Scientist: Our target is an acyl-CoA thioesterase from Sphingomonadales, possibly just one domain of it, and the binder is a nanobody. Residue numbers simply count along each chain as shown, not along an antibody scheme.

Target: MGHVNNSVYLRWVQDAVVDYWQSVAPKEAVARHLWVAMKHEITYLKPSFLQDVVVADVVAEKVEGARAFFTTVVKRGEEVVSEIRSCWCCLDATSLRPVRLARDIAARFVGD

Starting nanobody: QVQLQESGGGLVQPGGSLRLSCAASGDQMGSRIHGWYRQAPGHQRELVAVKQSQHIIHYTESVKGRFTISRDNARKMVYLQMNSLKPEDTAVYYCNAKSWFRQWFVIRWTLYWGQGTQVTVSS

Structure prediction before any mutation:
Amino acid sequence: MGHVNNSVYLRWVQDAVVDYWQSVAPKEAVARHLWVAMKHEITYLKPSFLQDVVVADVVAEKVEGARAFFTTVVKRGEEVVSEIRSCWCCLDATSLRPVRLARDIAARFVGD
Amino acid sequence: QVQLQESGGGLVQPGGSLRLSCAASGDQMGSRIHGWYRQAPGHQRELVAVKQSQHIIHYTESVKGRFTISRDNARKMVYLQMNSLKPEDTAVYYCNAKSWFRQWFVIRWTLYWGQGTQVTVSS
């Protein structure tokens, strides 16, 4: 089962990270920032997929400058079916240049 | 608890059209209905179309130009207009919704599925 459903996994990871950002960031920050995925590393642990998958746990591991690092664990019940490690770059929505997140906003990501 | 109900499936000849609807009830998660998937016998469920925002829409390659996803946030409905249907489009079509909540430093994203609506394209 080579790369079956790769586009689905990429969409899934992107949706989860965007939802995470929107859940923790002020509305003004959401409006002023864009996130671009730089890298996704997906490990497929089990063969089955979407009809059984009910949970994805998203953790923001760290924020370094304009970059944020996430781990997403996809589960079917208690069984881990996939693990995704991601690096994203935060851009200013107007200039499209990388921008460092303010310290208080970055702290919301990593739970300190 | 979220309940999703698909409707609008049926039997149609090749080249025909159908419009699927997805309604959300229960926890008022209609604005979080994100897309349509399908599953043919003997195959895995596959993405058909997803609409995350007004400008973020994705279609699987085999349906581009023929299918259109749309959302009515006021009625908490998502639609899939399917034109130029082919026998290959025969499947059970499911809508999905998602919710999330923060648990400590973890955001848990949970998927909800409808019961599905059968689309059969045959001559």

How does the starting design sit?

Colleague: Mostly through CDR3. Its Ile107, Trp109 and Leu111 pair backbone to backbone with target Val58, Ala56 and Val54, along one strand. Trp109 and Leu111 also lean on target Trp12, in a helix, while Lys98 forms salt bridges with Asp15 and Asp19 of that helix. Arg108 reaches target Asp57, and framework Tyr37 and Trp113 rest on target Leu50. Keep in mind that the structures and every effect on binding come from a prediction model's scoring of the interface, not from measurement.

Scientist: The first variant is Ile56→Leu/His58→Asn/Leu111→Glu. What do those residues do in the baseline?

Colleague: In CDR2, Ile56 has no steady target contact and His58 only grazes target Arg11. Leu111, in CDR3, lies against target Trp12 and pairs with Val54. With all three substitutions, the modelled interface deteriorates, so the baseline stands. The variant's placement is too uncertain to read new contacts. A likely factor is Glu111, which puts a charge where a greasy side chain met Trp12, but the three changes aren't separated.

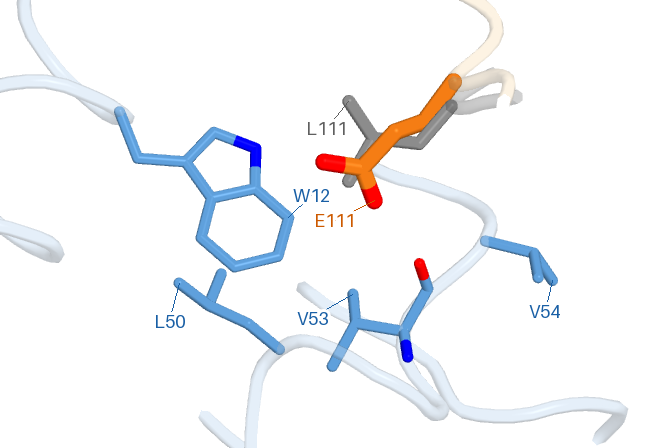
Close-up of Leu111→Glu laid onto the earlier design's pose, near target Trp12, Leu50 and Val54, with the old side chain gray, the new one orange and the target's residues blue. The close-ups each come from a single predicted structure, whose polar contacts are dashed; the text counts only contacts that most of the models share.

Scientist: Next, a single substitution in CDR3, Arg108→Pro?

Colleague: Arg108 lies along target Val55 and makes a salt bridge with Asp57, although target Lys75, also positive, is close by. On replacement by proline, the modelled interface deteriorates. The baseline is kept, and the new pose isn't reliable enough to describe. Proline carries no charge to answer Asp57, which probably contributes.

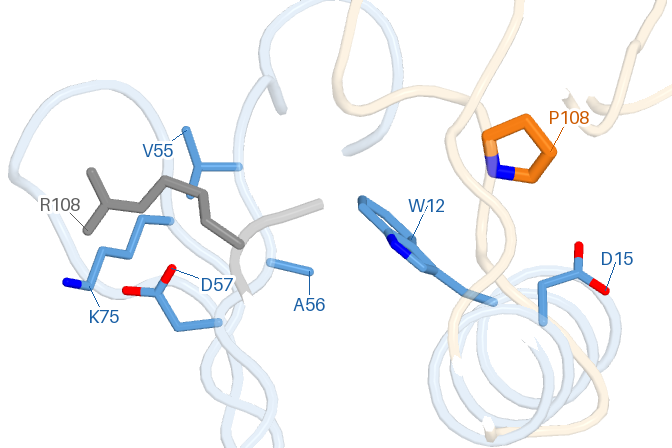
Close-up of Arg108→Pro laid onto the earlier design's pose, with target Val55, Asp57 and Lys75 among the residues drawn.

Scientist: What about Phe105→Ile/Ile107→His, also in CDR3?

Colleague: Phe105 covers target Val59. Ile107 sits against target Tyr20 and pairs with the backbone of Val58. Here too the modelled interface deteriorates, and the baseline is unchanged. No trustworthy contacts emerge for either new residue. Histidine is more polar than the isoleucine it replaces, which may suit that spot less well, but the pair can't be split.

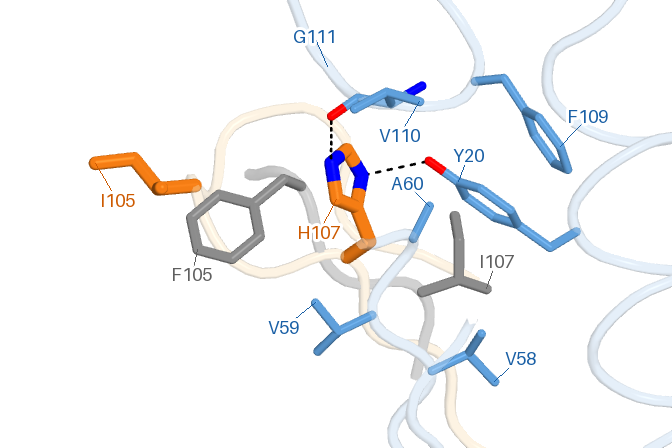
Close-up of Phe105→Ile and Ile107→His, with target Tyr20, Val58 and Val59 among the residues drawn.

Scientist: Then Ile56→Leu/Trp109→Phe/Leu111→Gly?

Colleague: Ile56 still has no steady contact. Trp109 fills space against target Trp12, Ala16 and Ala56, and Leu111 covers Trp12; both pair with the target strand. The combination fares no better than the baseline: the modelled interface deteriorates, and the predicted pose is again unsure. Glycine at 111 has no side chain to cover Trp12, a plausible part of the loss.

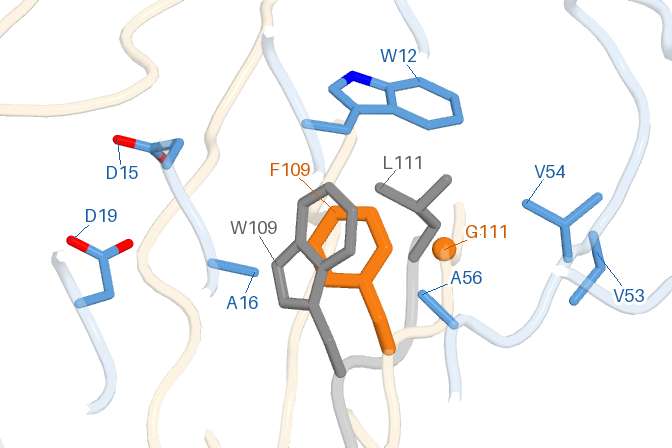
Close-up of Trp109→Phe and Leu111→Gly, with target Trp12, Ala16, Val54 and Ala56 among the residues drawn.

Scientist: Now Lys98→Leu/Leu111→Phe. That gives up the lysine's salt bridges with target Asp15 and Asp19, and changes the residue resting on Trp12.

Colleague: Even so, the modelled interface improves, and both substitutions carry forward into the new baseline. Leu98 only brushes Asp19, but the binder's Arg32, in CDR1, now forms a salt bridge with that residue. Phe111 lies against target Trp12 and Val54. The larger aromatic ring may cover that greasy surface better, though neither change was tested alone.

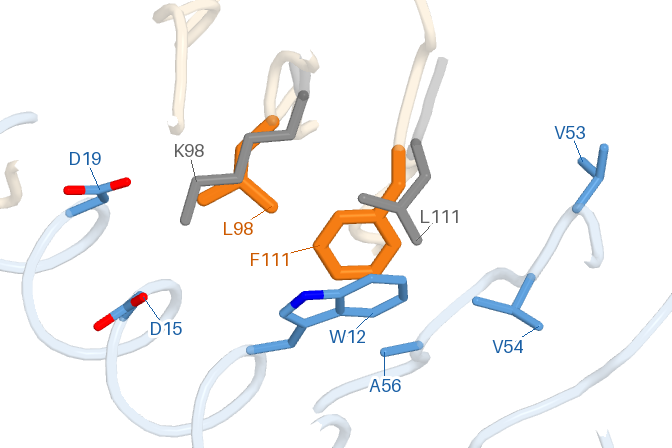
Close-up of Leu111→Phe and Lys98→Leu, with target Trp12, Asp15, Asp19 and Val54 among the residues drawn.

Scientist: On that baseline, Arg102→Asp/Ile107→Val?

Colleague: Arg102 hydrogen-bonds to target Tyr20 and to the backbone of Val110, and lies on Gly111. Ile107 keeps its place by Tyr20 and Val58. With both changed, the modelled interface deteriorates sharply, and the baseline holds. The new contacts can't be read with confidence. Aspartate is shorter and oppositely charged, so it probably can't replace the arginine's bonds; valine is the milder change, but its share is unknown.

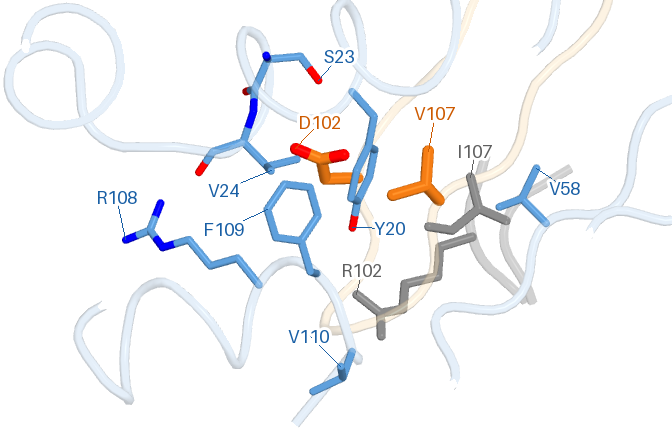
Close-up of Ile107→Val and Arg102→Asp laid onto the earlier design's pose, with target Tyr20, Val58 and Val110 among the residues drawn.

Scientist: And Ser53→Glu/His58→Thr/Phe111→Asn?

Colleague: Ser53 makes only slight contact with target Gln22. His58 now hydrogen-bonds to target Arg11 and rests on it, and Phe111 covers Trp12 and Val54. This variant loses heavily: the modelled interface deteriorates by a large margin, without a dependable pose. The baseline remains. Asparagine is small and polar, a likely poor match for the surface Phe111 covered, but the other two changes may matter as well.

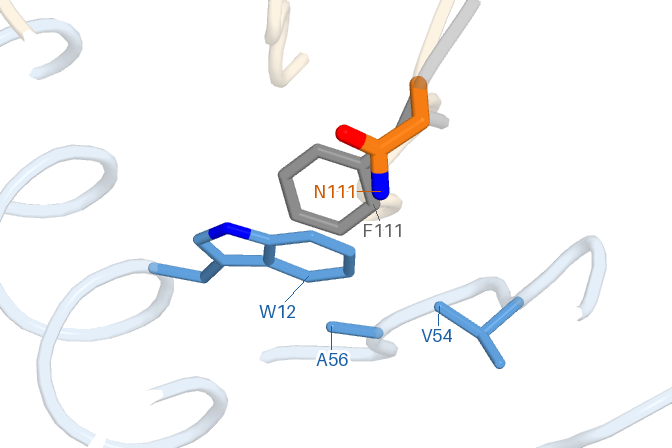
Close-up of Phe111→Asn laid onto the earlier design's pose, with target Trp12, Val54 and Ala56 drawn.

Scientist: Three CDR3 changes next: Leu98→Tyr/Phe105→Gly/Trp109→Leu.

Colleague: Leu98 hardly meets target Asp19, Phe105 covers Val59, and Trp109 touches Ala16, Asp19, Tyr20 and Val58 while pairing with Ala56. Together the substitutions help a great deal: the modelled interface improves strongly, and all three join the baseline. Tyr98 now lies along Asp15, Ala16 and Asp19 and hydrogen-bonds to Asp19. Leu109 nestles against Val13, Ala16, Ala56 and Val58 and keeps its backbone pairing, while Gly105 touches little. Tyrosine offers both a ring and a polar group, which plausibly suits position 98, but the gain belongs to the trio.

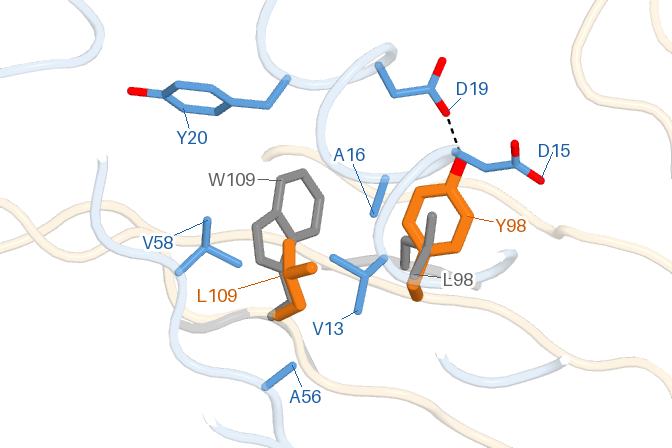
Close-up of Trp109→Leu and Leu98→Tyr, with target Val13, Asp15, Ala16, Asp19 and Val58 among the residues drawn.

Scientist: What becomes of Arg32→Phe/Arg102→Tyr/Arg108→Val?

Colleague: Each arginine has a role: Arg32 makes a salt bridge with target Asp19, Arg102 lies on Tyr20 and hydrogen-bonds to the backbone of Ala107 and Arg108, and the binder's Arg108 makes a salt bridge with target Asp57. Without all three, the modelled interface deteriorates severely. The baseline doesn't move, and the model can't place the variant confidently. Losing two salt bridges at once is the likeliest reason.

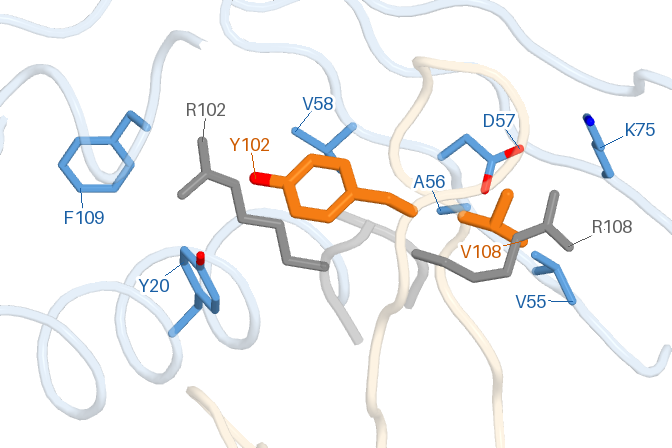
Close-up of Arg102→Tyr and Arg108→Val laid onto the earlier design's pose, with target Tyr20, Val55, Asp57 and Lys75 among the residues drawn.

Scientist: A single CDR2 substitution now, Gln54→Tyr?

Colleague: Gln54 has no steady target contact. With tyrosine there, the modelled interface improves, and this becomes the baseline. Tyr54 rests against target Val18 and Leu34, and its side chain hydrogen-bonds to the backbone of Trp35. Nearby, Gln52 picks up a hydrogen bond to target Arg11, and the backbone of Ser53 one to Asp15. The ring probably suits the greasy residues while the hydroxyl satisfies the backbone.

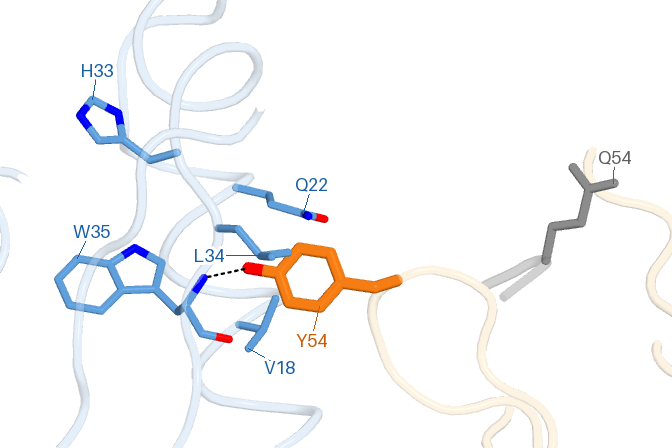
Close-up of Gln54→Tyr, the old binder laid onto the new pose, with target Val18, Leu34 and Trp35 among the residues drawn.

Scientist: Then Arg32→Tyr/His34→Tyr/Tyr54→Asn?

Colleague: Arg32 has its salt bridge with target Asp19, His34 touches Trp12 and hydrogen-bonds to Asp15, and Tyr54 holds the contacts just described. The modelled interface deteriorates greatly, leaving the baseline in place. None of the three new residues keeps a steady target contact, and Ser53 loses its bonds to Asp15. Neither new tyrosine carries the charge that Arg32 brought to Asp19, a probable part of the cost.

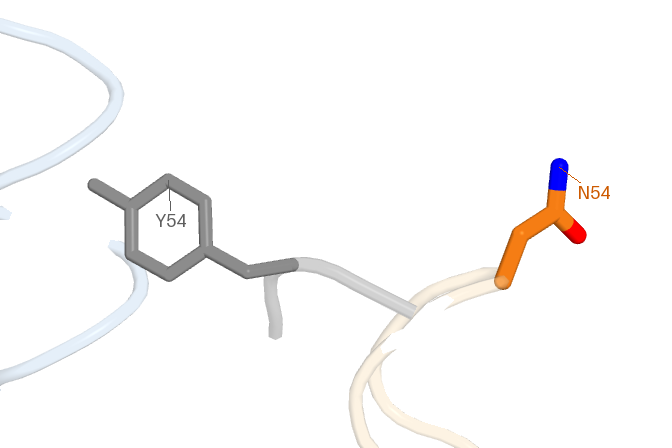
Close-up of Tyr54→Asn, the old binder laid onto the new pose, with no target residue near enough to be drawn.

Scientist: Position 54 alone again, Tyr54→Leu?

Colleague: That puts at stake the contacts with target Val18 and Leu34 and the bond to Trp35's backbone. The modelled interface deteriorates, so tyrosine stays in the baseline. Leu54 finds no steady contact, and the neighbouring bonds from Gln52 to Arg11 and from Ser53's backbone to Asp15 go too. Leucine is greasy but has neither ring nor hydroxyl, so greasiness alone seems insufficient.

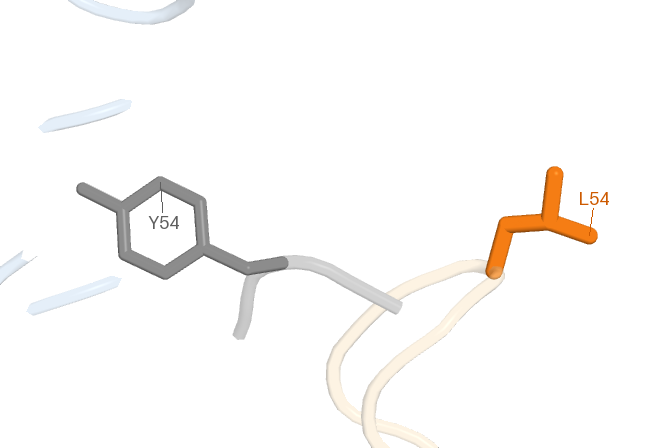
Close-up of Tyr54→Leu, the old binder laid onto the new pose, with no target residue near enough to be drawn.

Scientist: Two seemingly gentle changes, Arg108→Lys/Phe111→Tyr?

Colleague: The binder's Arg108 lies on target Val55 and Asp57 and makes its salt bridge with Asp57. Phe111 covers Trp12, Val54, Val55 and Ala56 and pairs with Val54. Gentle or not, the modelled interface deteriorates markedly, and the baseline is retained. Lys108 keeps the salt bridge but not the broader contact; Tyr111 touches only Trp12 and loses the strand pairing. The added hydroxyl may be unwelcome on that greasy surface, though the two effects are entangled.

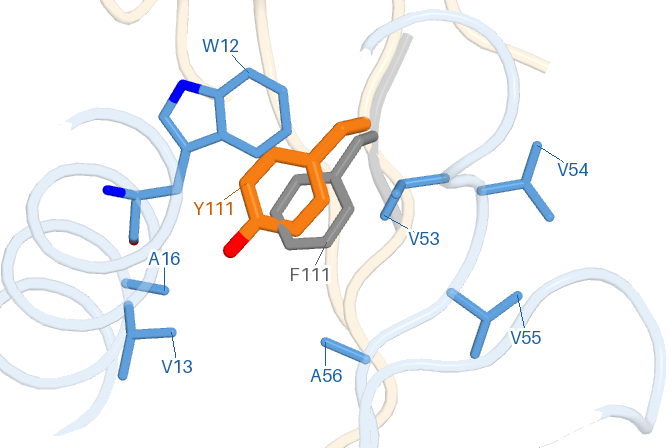
Close-up of Phe111→Tyr, with target Trp12, Val54, Val55 and Ala56 among the residues drawn.

Scientist: And Tyr54→Arg, by itself?

Colleague: The same tyrosine contacts are on the line. The modelled interface deteriorates, and the baseline is kept. Arg54 has no steady target contact. Gln52 gains bonds to Asp19 and to the backbone of Asp15 but gives up the one to Arg11. A charged chain is probably a poor substitute for a ring beside Val18 and Leu34.

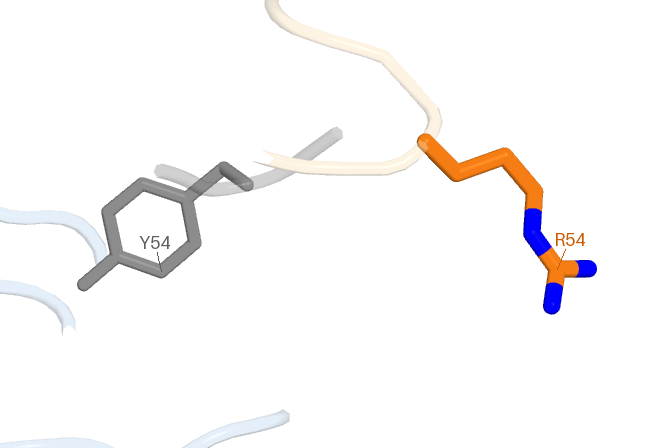
Close-up of Tyr54→Arg, the old binder laid onto the new pose, with no target residue near enough to be drawn.

Scientist: Next, Ser53→Thr/Asn96→Thr/Ile107→Pro?

Colleague: Ser53 hydrogen-bonds to target Asp15 through both side chain and backbone, Asn96 hydrogen-bonds to Trp12, and Ile107 sits by Tyr20 while pairing with Val58. The modelled interface deteriorates heavily and the binder shifts on the target; the baseline survives. Thr53 still bonds to Asp15, but Thr96 has no steady contact and Pro107 ends up against target Met38. Proline is a poor partner for strand-like pairing, a likely contributor among the three.

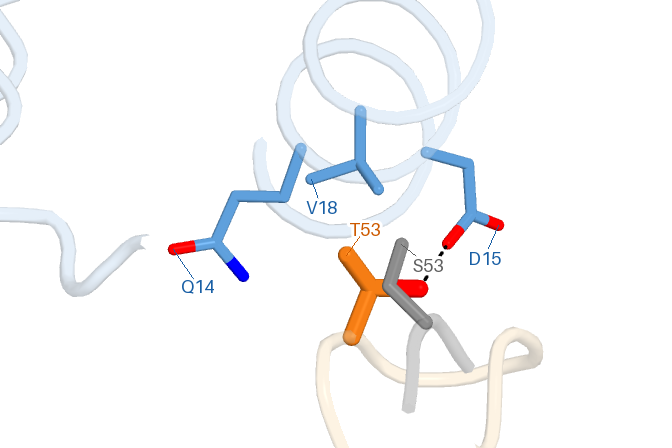
Close-up of Ser53→Thr, with target Gln14, Asp15 and Val18 drawn.

Scientist: Does proline fare differently in Arg32→Lys/Tyr54→Gln/Ile107→Pro?

Colleague: The residues replaced are the salt-bridge partner of target Asp19, the tyrosine by Val18 and Leu34, and the isoleucine paired with Val58. Again the modelled interface deteriorates by a wide margin, in a different pose, and the baseline is untouched. Lys32 makes no steady contact, Gln54 hydrogen-bonds to Arg11 and, through its backbone, to Asp15, and Pro107 again meets Met38. Loss of the pairing at 107 may explain part of it, but nothing isolates it.

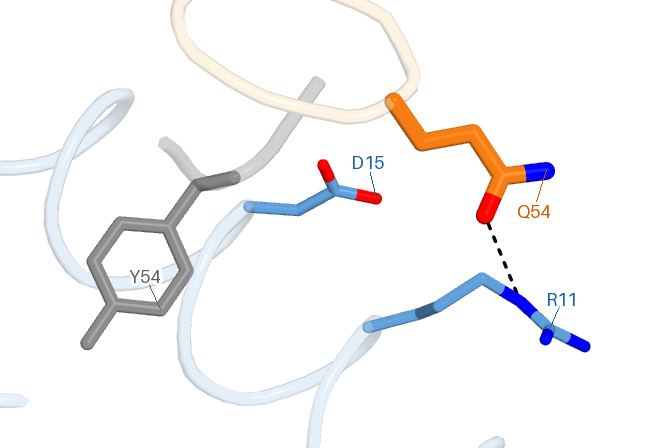
Close-up of Tyr54→Gln, the old binder laid onto the new pose, with target Arg11 and Asp15 drawn.

Scientist: And His34→Tyr/His58→Asp/Arg102→Ile?

Colleague: His34 touches target Trp12 and Asp15, His58 hydrogen-bonds to Arg11, and the binder's Arg102 bonds to Tyr20 and to the backbone of Arg108 and Phe109. The modelled interface deteriorates substantially, so the baseline stands. Yet Tyr34 keeps good contact with Arg11, Trp12 and Asp15, and Asp58 even forms a salt bridge with Arg11. Ile102 retains only Tyr20; isoleucine can't make the arginine's side-chain hydrogen bonds, which may outweigh those gains.

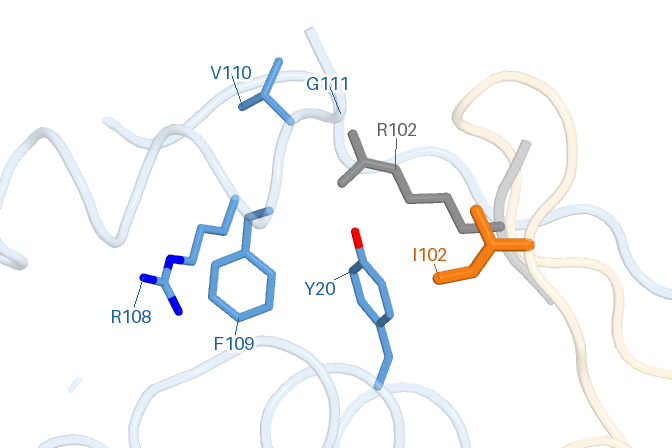
Close-up of Arg102→Ile, with target Tyr20, Arg108 and Phe109 among the residues drawn.

Scientist: So which design is best overall?

Colleague: The baseline set by Gln54→Tyr. Relative to the start it carries Gln54→Tyr/Lys98→Tyr/Phe105→Gly/Trp109→Leu/Leu111→Phe, and its modelled interface improves greatly on the starting one.

Best design: QVQLQESGGGLVQPGGSLRLSCAASGDQMGSRIHGWYRQAPGHQRELVAVKQSYHIIHYTESVKGRFTISRDNARKMVYLQMNSLKPEDTAVYYCNAYSWFRQWGVIRLTFYWGQGTQVTVSS

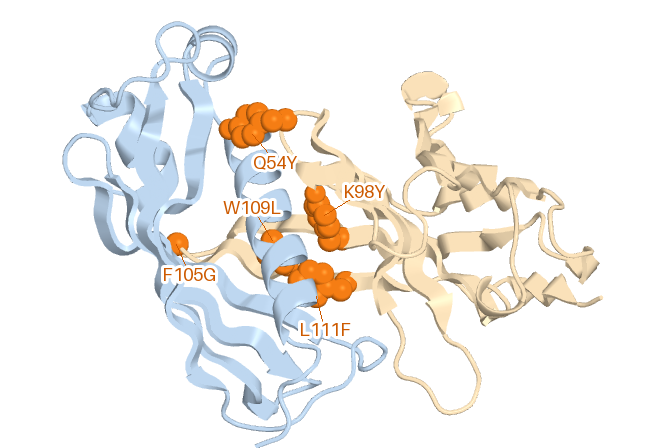
The whole final complex, with the target pale blue, the binder pale orange and the side chains that differ from the start as orange spheres.

Scientist: What does this target want from a binder, then?

Colleague: The predictions favor a CDR3 that pairs with the strand from Val54 to Val58 and turns greasy side chains toward the helix holding Trp12 and Ala16. At 111, phenylalanine looks best; glutamate, glycine, asparagine and tyrosine all appear in losing variants, though never alone. Leucine at 109 and tyrosine at 98 arrive together in a strong gain, along with Gly105, so their shares are unknown. Ile107 is best left alone, and proline there looks especially risky, since the pose moves both times.

Charge matters too. Arg108 answers target Asp57, and proline alone is predicted to be worse there. Arg32 faces Asp19, and Arg102 bonds around Tyr20 and the chain's end; every replacement tried at either position sits in a heavily losing combination, so keeping both is the cautious choice.

In CDR2, position 54 gives the clearest lesson: tyrosine beats glutamine, leucine and arginine in single substitutions, which favors a ring with a polar tip beside Val18, Leu34 and Trp35. Around it, His34, Ser53 and His58 touch Trp12, Asp15 and Arg11, and no variant changing them gains, though none tests them singly. What to avoid, then, is charge or small polar groups against Trp12 and Val54, and giving up the arginines that meet the target's acids.